User: The target is a PAAR domain-containing protein from Pseudomonas.

Target sequence: MQQNYLLTISDLFLTRKGVRCGACSEVAILDDGVEVDRVVFSGKTTHFRRCYKGKPGLSAVITSGPGSIEMKPGLLGMTTDKVVGAYPV

Starting binder: NISEDYLFERAMQAAENKDKKAFKKILKEFAKMSDSPSELAHIYLDALVGFEPKRGKRLKKKYLKDDEIYKIVDGMSMEQADAFLMNMFMNQ

In silico complex, binder last:
């Protein structure tokens, strides 16, 4: 079973002497606390979104670099249990 | 916000399905709501893996190693950035 996730990093930049610079952040994908994958974000932005596919129950943490990371179920990527209200009627 | 997330996910689904017309249309609407040309550049690189997997993987490796791509677009309006990135990566 595969689930789509929306993986979002915020504030991907370093500030040095009042100037925002590009940065690189490494994100570990965790399955029950165990790292099973690693994703790299590189750039300069306040908001950077990516799709990620994996088993249910995954989470994400930044292991290196600036910013904050959010990993949530994608709006389109639900399994067959998606409620009827998400379909046109 | 939720609307931007929805348009983003629809655009990436279009890219996975190799539906270039849908991608361009949806991303144009996304660009009206967003204000980050550098995020837009990353969206095009990620989408290219869907359209042309081999080329997309090569260009992601090239441009993620070269932190300068976002500097090139960061001074542009979203409309300018979208046109520039479409020409650079989609080339059709």

Model: All structures and binding outcomes here are computed predictions, not measurements.

User: If you tried H42Y in the binder, what outcome would you anticipate?

Model: A predicted improvement. In helix 3, His42 rests against the target's Phe48 and hydrogen-bonds to its Ser42 backbone. The larger Tyr42 keeps Phe48, adds Gly43 and Thr45, and bonds to the Lys44 backbone instead. That broader coverage may outweigh a lost salt bridge from binder Asp74 to Lys44. The mutation carries forward.

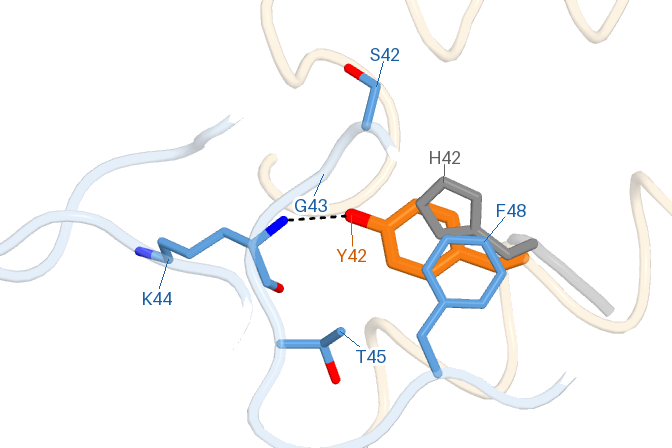
H42Y near target Ser42, Lys44 and Phe48, with the old side chain gray, the new one orange and target residues blue. Only one of the repeated predictions is pictured each time, with dashes for its possible hydrogen bonds; only those that persist from model to model count as bonds in the text.

User: Can E39W with Y70D out-bind the best design so far?

Model: No, it is predicted to fall far short, with no reliable pose. In helix 3, Glu39 pairs with target Arg49, and in helix 5, Tyr70 lies against target Lys44. Bulky, neutral tryptophan cannot replace the salt bridge, though either mutation could be responsible.

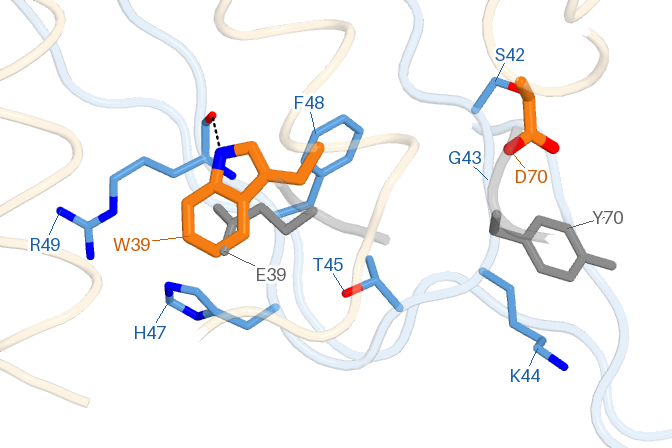
E39W and Y70D near target Lys44, His47, Phe48 and Arg49.

User: Real talk, are F8A, S38A and K60R bad news for binding?

Model: No, good news: predicted binding rises, and all three are kept. In helix 1, Phe8 touches target Leu6, Arg49, Arg50 and Cys51, while Ala8 retains only Arg49. In helix 3, Ala38 gives up a hydrogen bond to the target's Lys44 backbone. In helix 4, Arg60 remains near the like-charged target Arg50 but bonds to the Pro88 backbone. The binder also shifts, perhaps to a better fit, and no single mutation can take the credit.

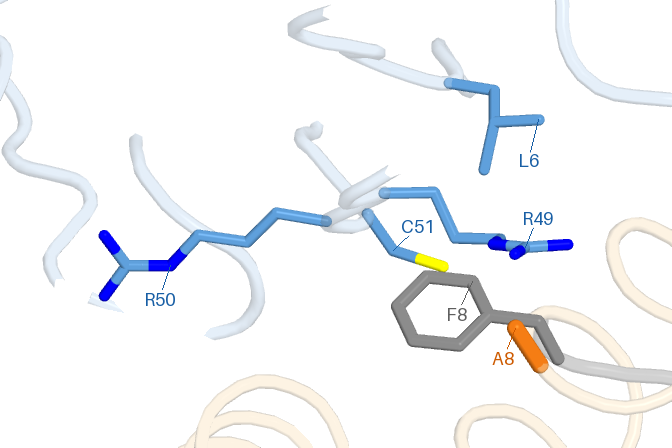
F8A near target Leu6, Arg49, Arg50 and Cys51.

User: What would you anticipate from E4A with A38S?

Model: An improvement in modelled binding, making this the best design so far. In helix 1, Ala4 loses glutamate's salt bridge to target Arg49. Where Ala38 only grazes the target, the restored serine hydrogen-bonds to the Ser42 backbone, and binder Tyr42 gains contact with target Val40. These gains may outweigh the loss, but the round doesn't separate the mutations.

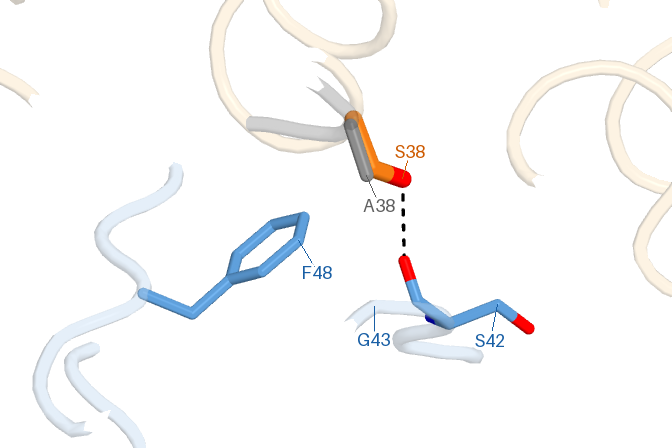
A38S near target Ser42, Gly43 and Phe48.

User: Can Q13E with D46T beat that design?

Model: No, predicted binding is far worse, and no dependable pose emerges. Gln13 in helix 1 touches target Leu76, a greasy neighbor for a new charge. Asp46 in helix 3 forms a salt bridge with target Arg50, which threonine cannot do. Either change could matter.

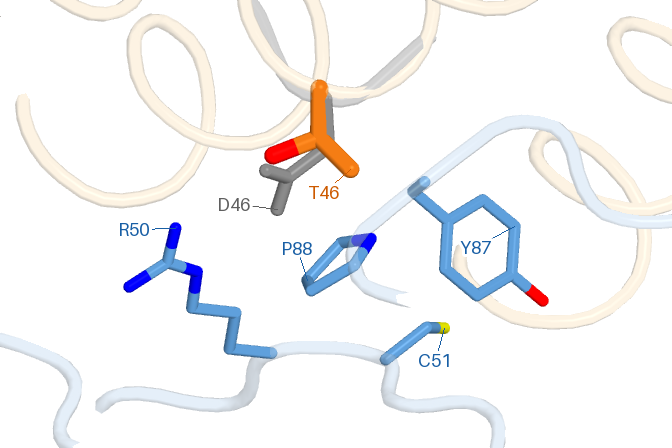
D46T, overlaid on the earlier design's pose, near target Arg50 and Tyr87.

User: Are A8I and V49A bad news?

Model: No, it's neutral news: predicted binding is about the same, so neither is kept. Ile8 adds target Cys51 to alanine's Arg49 contact, while position 49 in the binder's helix 3 has no lasting contact either way. The binder's Met33 backbone gains a bond to target Arg49, but its Asp5 loses a salt bridge there and its Arg10 leaves target Leu76. These changes may cancel out.

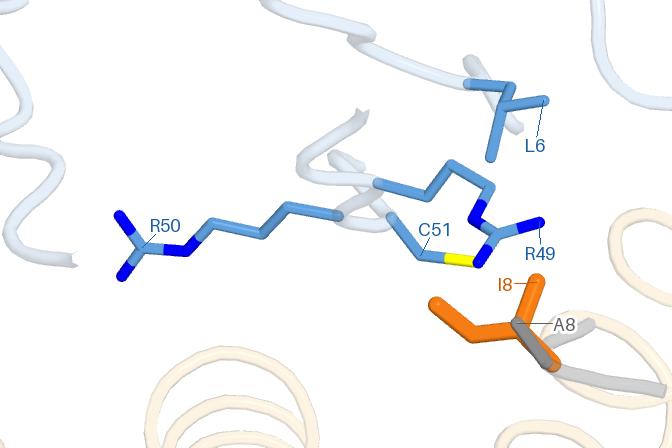
A8I near target Leu6, Arg49 and Cys51.

User: What would you expect from R10K, E39K and R60K?

Model: A large predicted decline, without a credible pose. Binder Arg10, in helix 1, touches target Leu76, and binder Arg60 sits near target Arg50, but both swaps preserve charge. E39K reverses the charge facing target Arg49, making it the likeliest culprit.

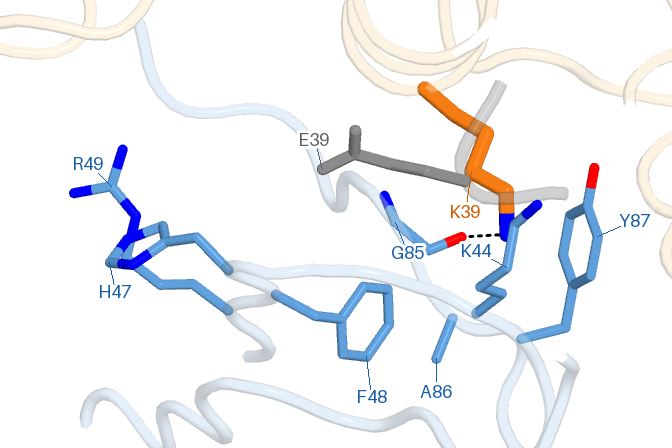
E39K near target His47, Phe48 and Arg49.

User: Can E9Y, E39Q and G50W together out-bind the best design so far?

Model: No, they fall far short in the prediction, leaving the pose uncertain. Glu9 in helix 1 hydrogen-bonds to the backbone of target Leu75 and Leu76, an arrangement tyrosine probably can't copy. Gln39 lacks the charge for target Arg49, and Trp50 adds bulk in helix 3 where glycine has no regular target contact.

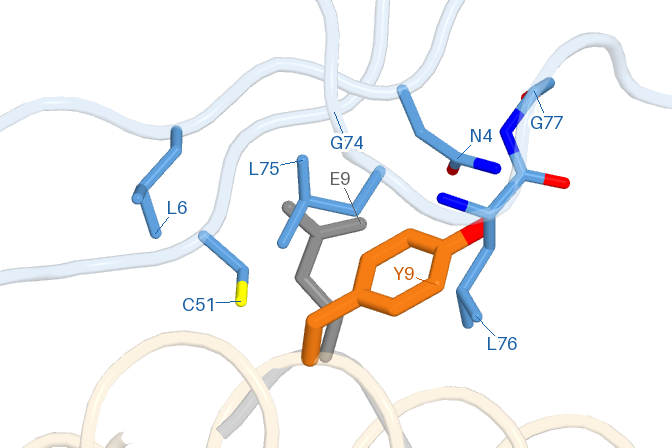
E9Y, overlaid on the earlier design's pose, near target Gly74, Leu75 and Leu76.

User: Real talk, is E39Q alone bad news?

Model: Yes, predicted binding suffers badly, and the binder can't be placed reliably. Its Glu39 lies against target Phe48 and Arg49, bonding to the arginine's backbone and pairing with its side chain. Glutamine has a similar shape and can still hydrogen-bond, so the negative charge appears essential.

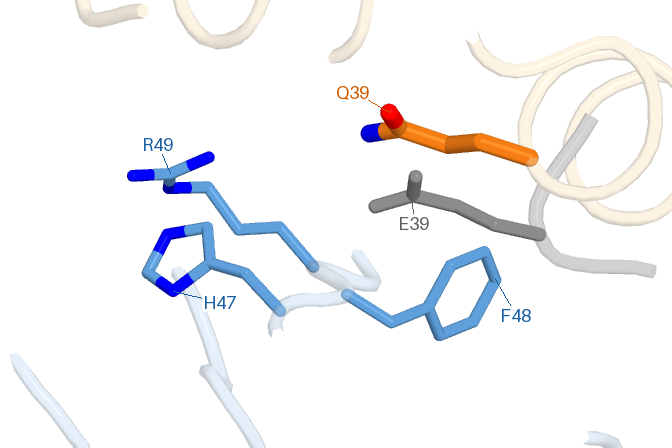
E39Q near target His47, Phe48 and Arg49.

User: If you tried A4E, D35N and D46L, what would you anticipate?

Model: A steep predicted decline, with no settled pose. Glu4 restores the starting residue where alanine just brushes target Arg49. The other mutations remove binder acids: loop residue Asp35 hydrogen-bonds to target Thr45, and Asp46 pairs with target Arg50. Losing that pair is a plausible cause, though it isn't isolated.

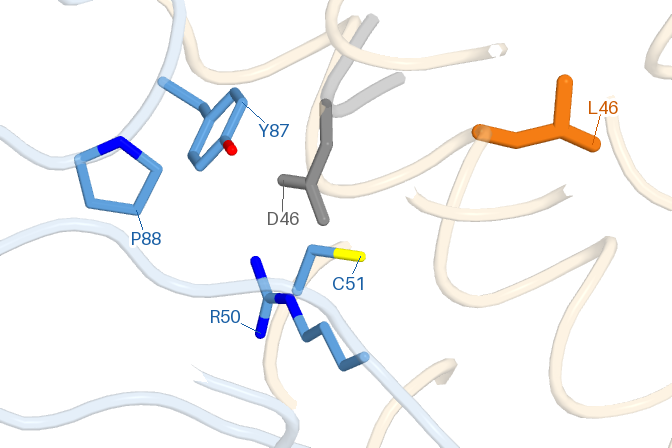
D46L, overlaid on the earlier design's pose, near target Arg50 and Tyr87.

User: Can E16I, Y42F and L64E beat the best design so far?

Model: No, they are predicted to fall short. In helix 1, Ile16 trades a salt bridge with target Lys53 and contact with Val84 for contact with Tyr87. Binder Tyr42 by now touches target Val40, Phe41, Phe48 and Arg50 and bonds to the Ser42 backbone; phenylalanine, lacking the hydroxyl, keeps only Phe48 and Arg50. Position 64 in helix 4 only skims the target either way. The lost polar contacts may explain the drop.

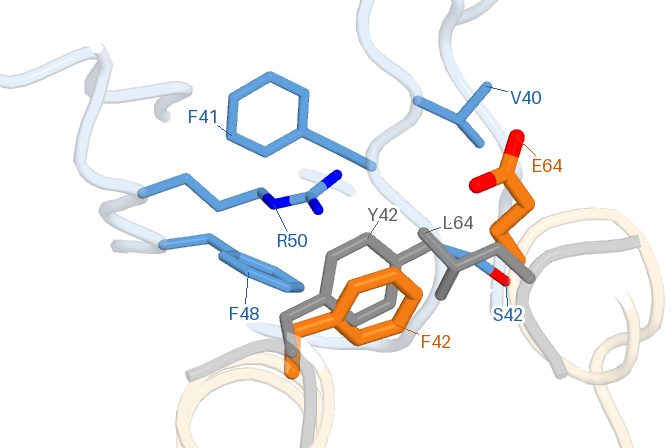
Y42F and L64E near target Val40, Ser42, Phe48 and Arg50.

User: Are D5N, Q13I and E39N bad news?

Model: Yes, computed binding suffers greatly, with no trustworthy pose. Binder Asp5, in helix 1, and Glu39 both pair with target Arg49, and both become neutral. That probably suffices, given E39Q, so the effect of replacing Gln13 beside target Leu76 stays unknown.

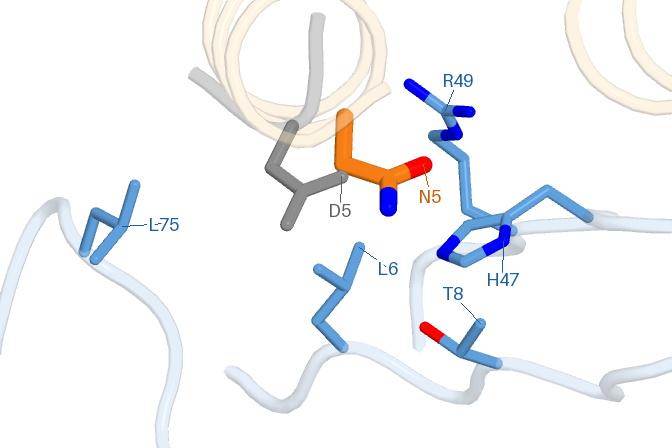
D5N, overlaid on the earlier design's pose, near target Leu6 and Arg49.

User: What would you expect from S38M?

Model: A large decline in predicted binding. Methionine rests against target Ser42 and Gly43 but loses serine's backbone hydrogen bond, and binder Tyr70 loses contact with target Gly22 and Ser42. Alanine also lacks that bond yet appears in an improved design, so crowding is the likelier problem.

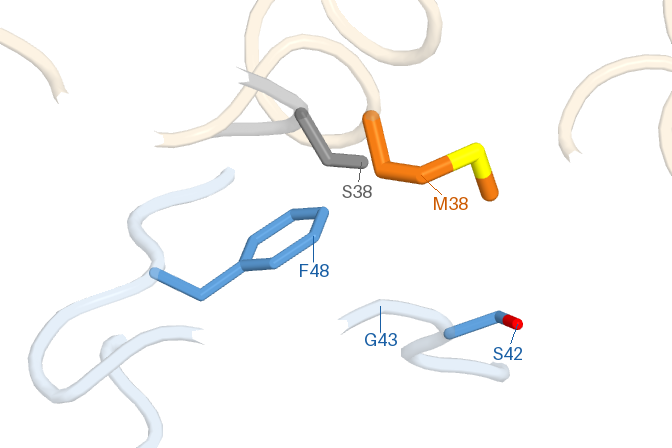
S38M near target Ser42, Gly43 and Phe48.

User: Can M12E out-bind the best design so far?

Model: No, it is predicted to fall far short. Both side chains reach from helix 1 to target Cys51, although binder Ala8 loses touch with target Arg49. The contacts alone don't explain so large a drop; partly burying a charge in place of greasy methionine may be costly.

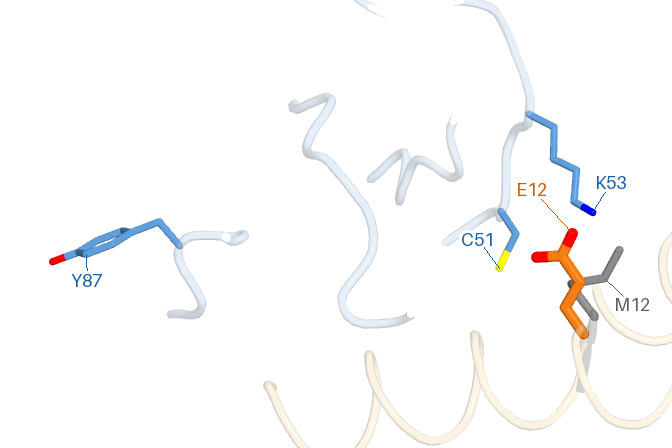
M12E near target Cys51, Lys53 and Tyr87.

User: Real talk, is L64K bad news?

Model: Yes, modelled binding suffers. Leu64 grazes target Val40 and Arg50, while lysine makes no lasting contact. Binder Tyr42 trades packing against target Val40 for Ser42, and binder Asp67 loses its hydrogen bond to that serine, so the harm may be indirect.

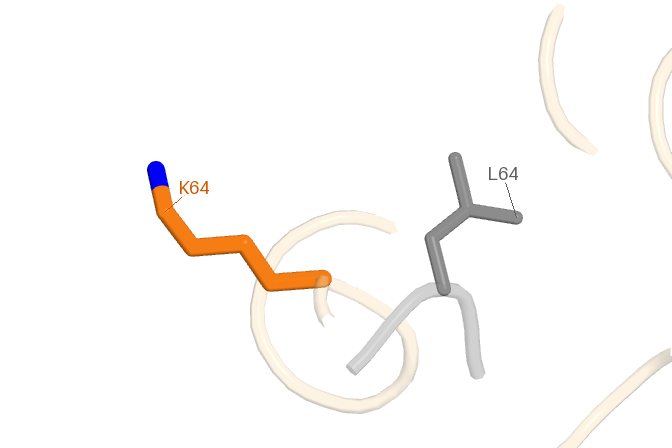
L64K, with the old binder overlaid on the new pose and no target residue close enough to draw.

User: What would you anticipate from A4I, F30M and D35N?

Model: A large predicted decline, with no convincing pose. Binder Ala4 brushes target Arg49, Phe30 in helix 2 lies against it, and Asp35 bonds to target Thr45. Added bulk, a lost ring or a lost charge could each contribute.

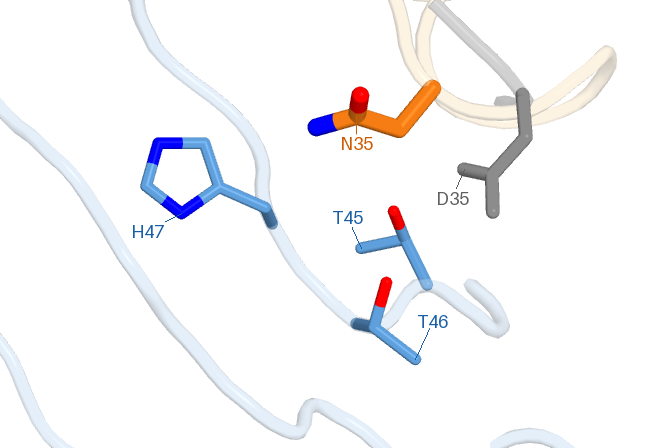
D35N near target Thr45, Thr46 and His47.

User: Which design comes out best overall?

Model: The one from round four, predicted to bind far better than the start, with a confidently modelled interface. It carries E4A, F8A, H42Y and K60R, with Ser38 restored.

Final binder: NISADYLAERAMQAAENKDKKAFKKILKEFAKMSDSPSELAYIYLDALVGFEPKRGKRLRKKYLKDDEIYKIVDGMSMEQADAFLMNMFMNQ

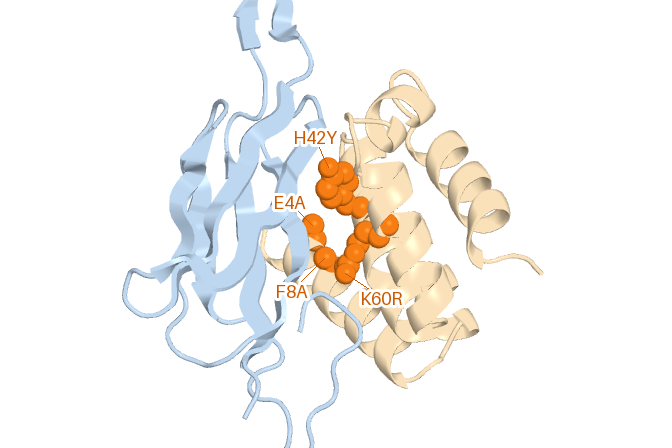
The final complex, with the target pale blue, the binder pale orange and side chains that differ from the start as orange spheres.

User: What does this target want from a binder?

Model: The predictions favor acids facing its basic strand residues: binder Glu39 and Asp5 at Arg49, Asp46 at Arg50, and Glu16 at Lys53. Only Glu39 is tested alone, and even glutamine fails to replace it.

They also favor tyrosine at binder position 42 against target Phe48, a small residue such as serine at 38, and a nonpolar one such as methionine at 12 beside target Cys51. Binder Tyr6, Glu9, Arg10 and Gln13 cover the target's Leu75 and Leu76 loop, with Glu9 bonding to its backbone. In the binder, the predictions argue against neutralizing Glu39, crowding position 38, or placing an acid at 12 or lysine at 64, and more tentatively against replacing Asp35 or Asp46.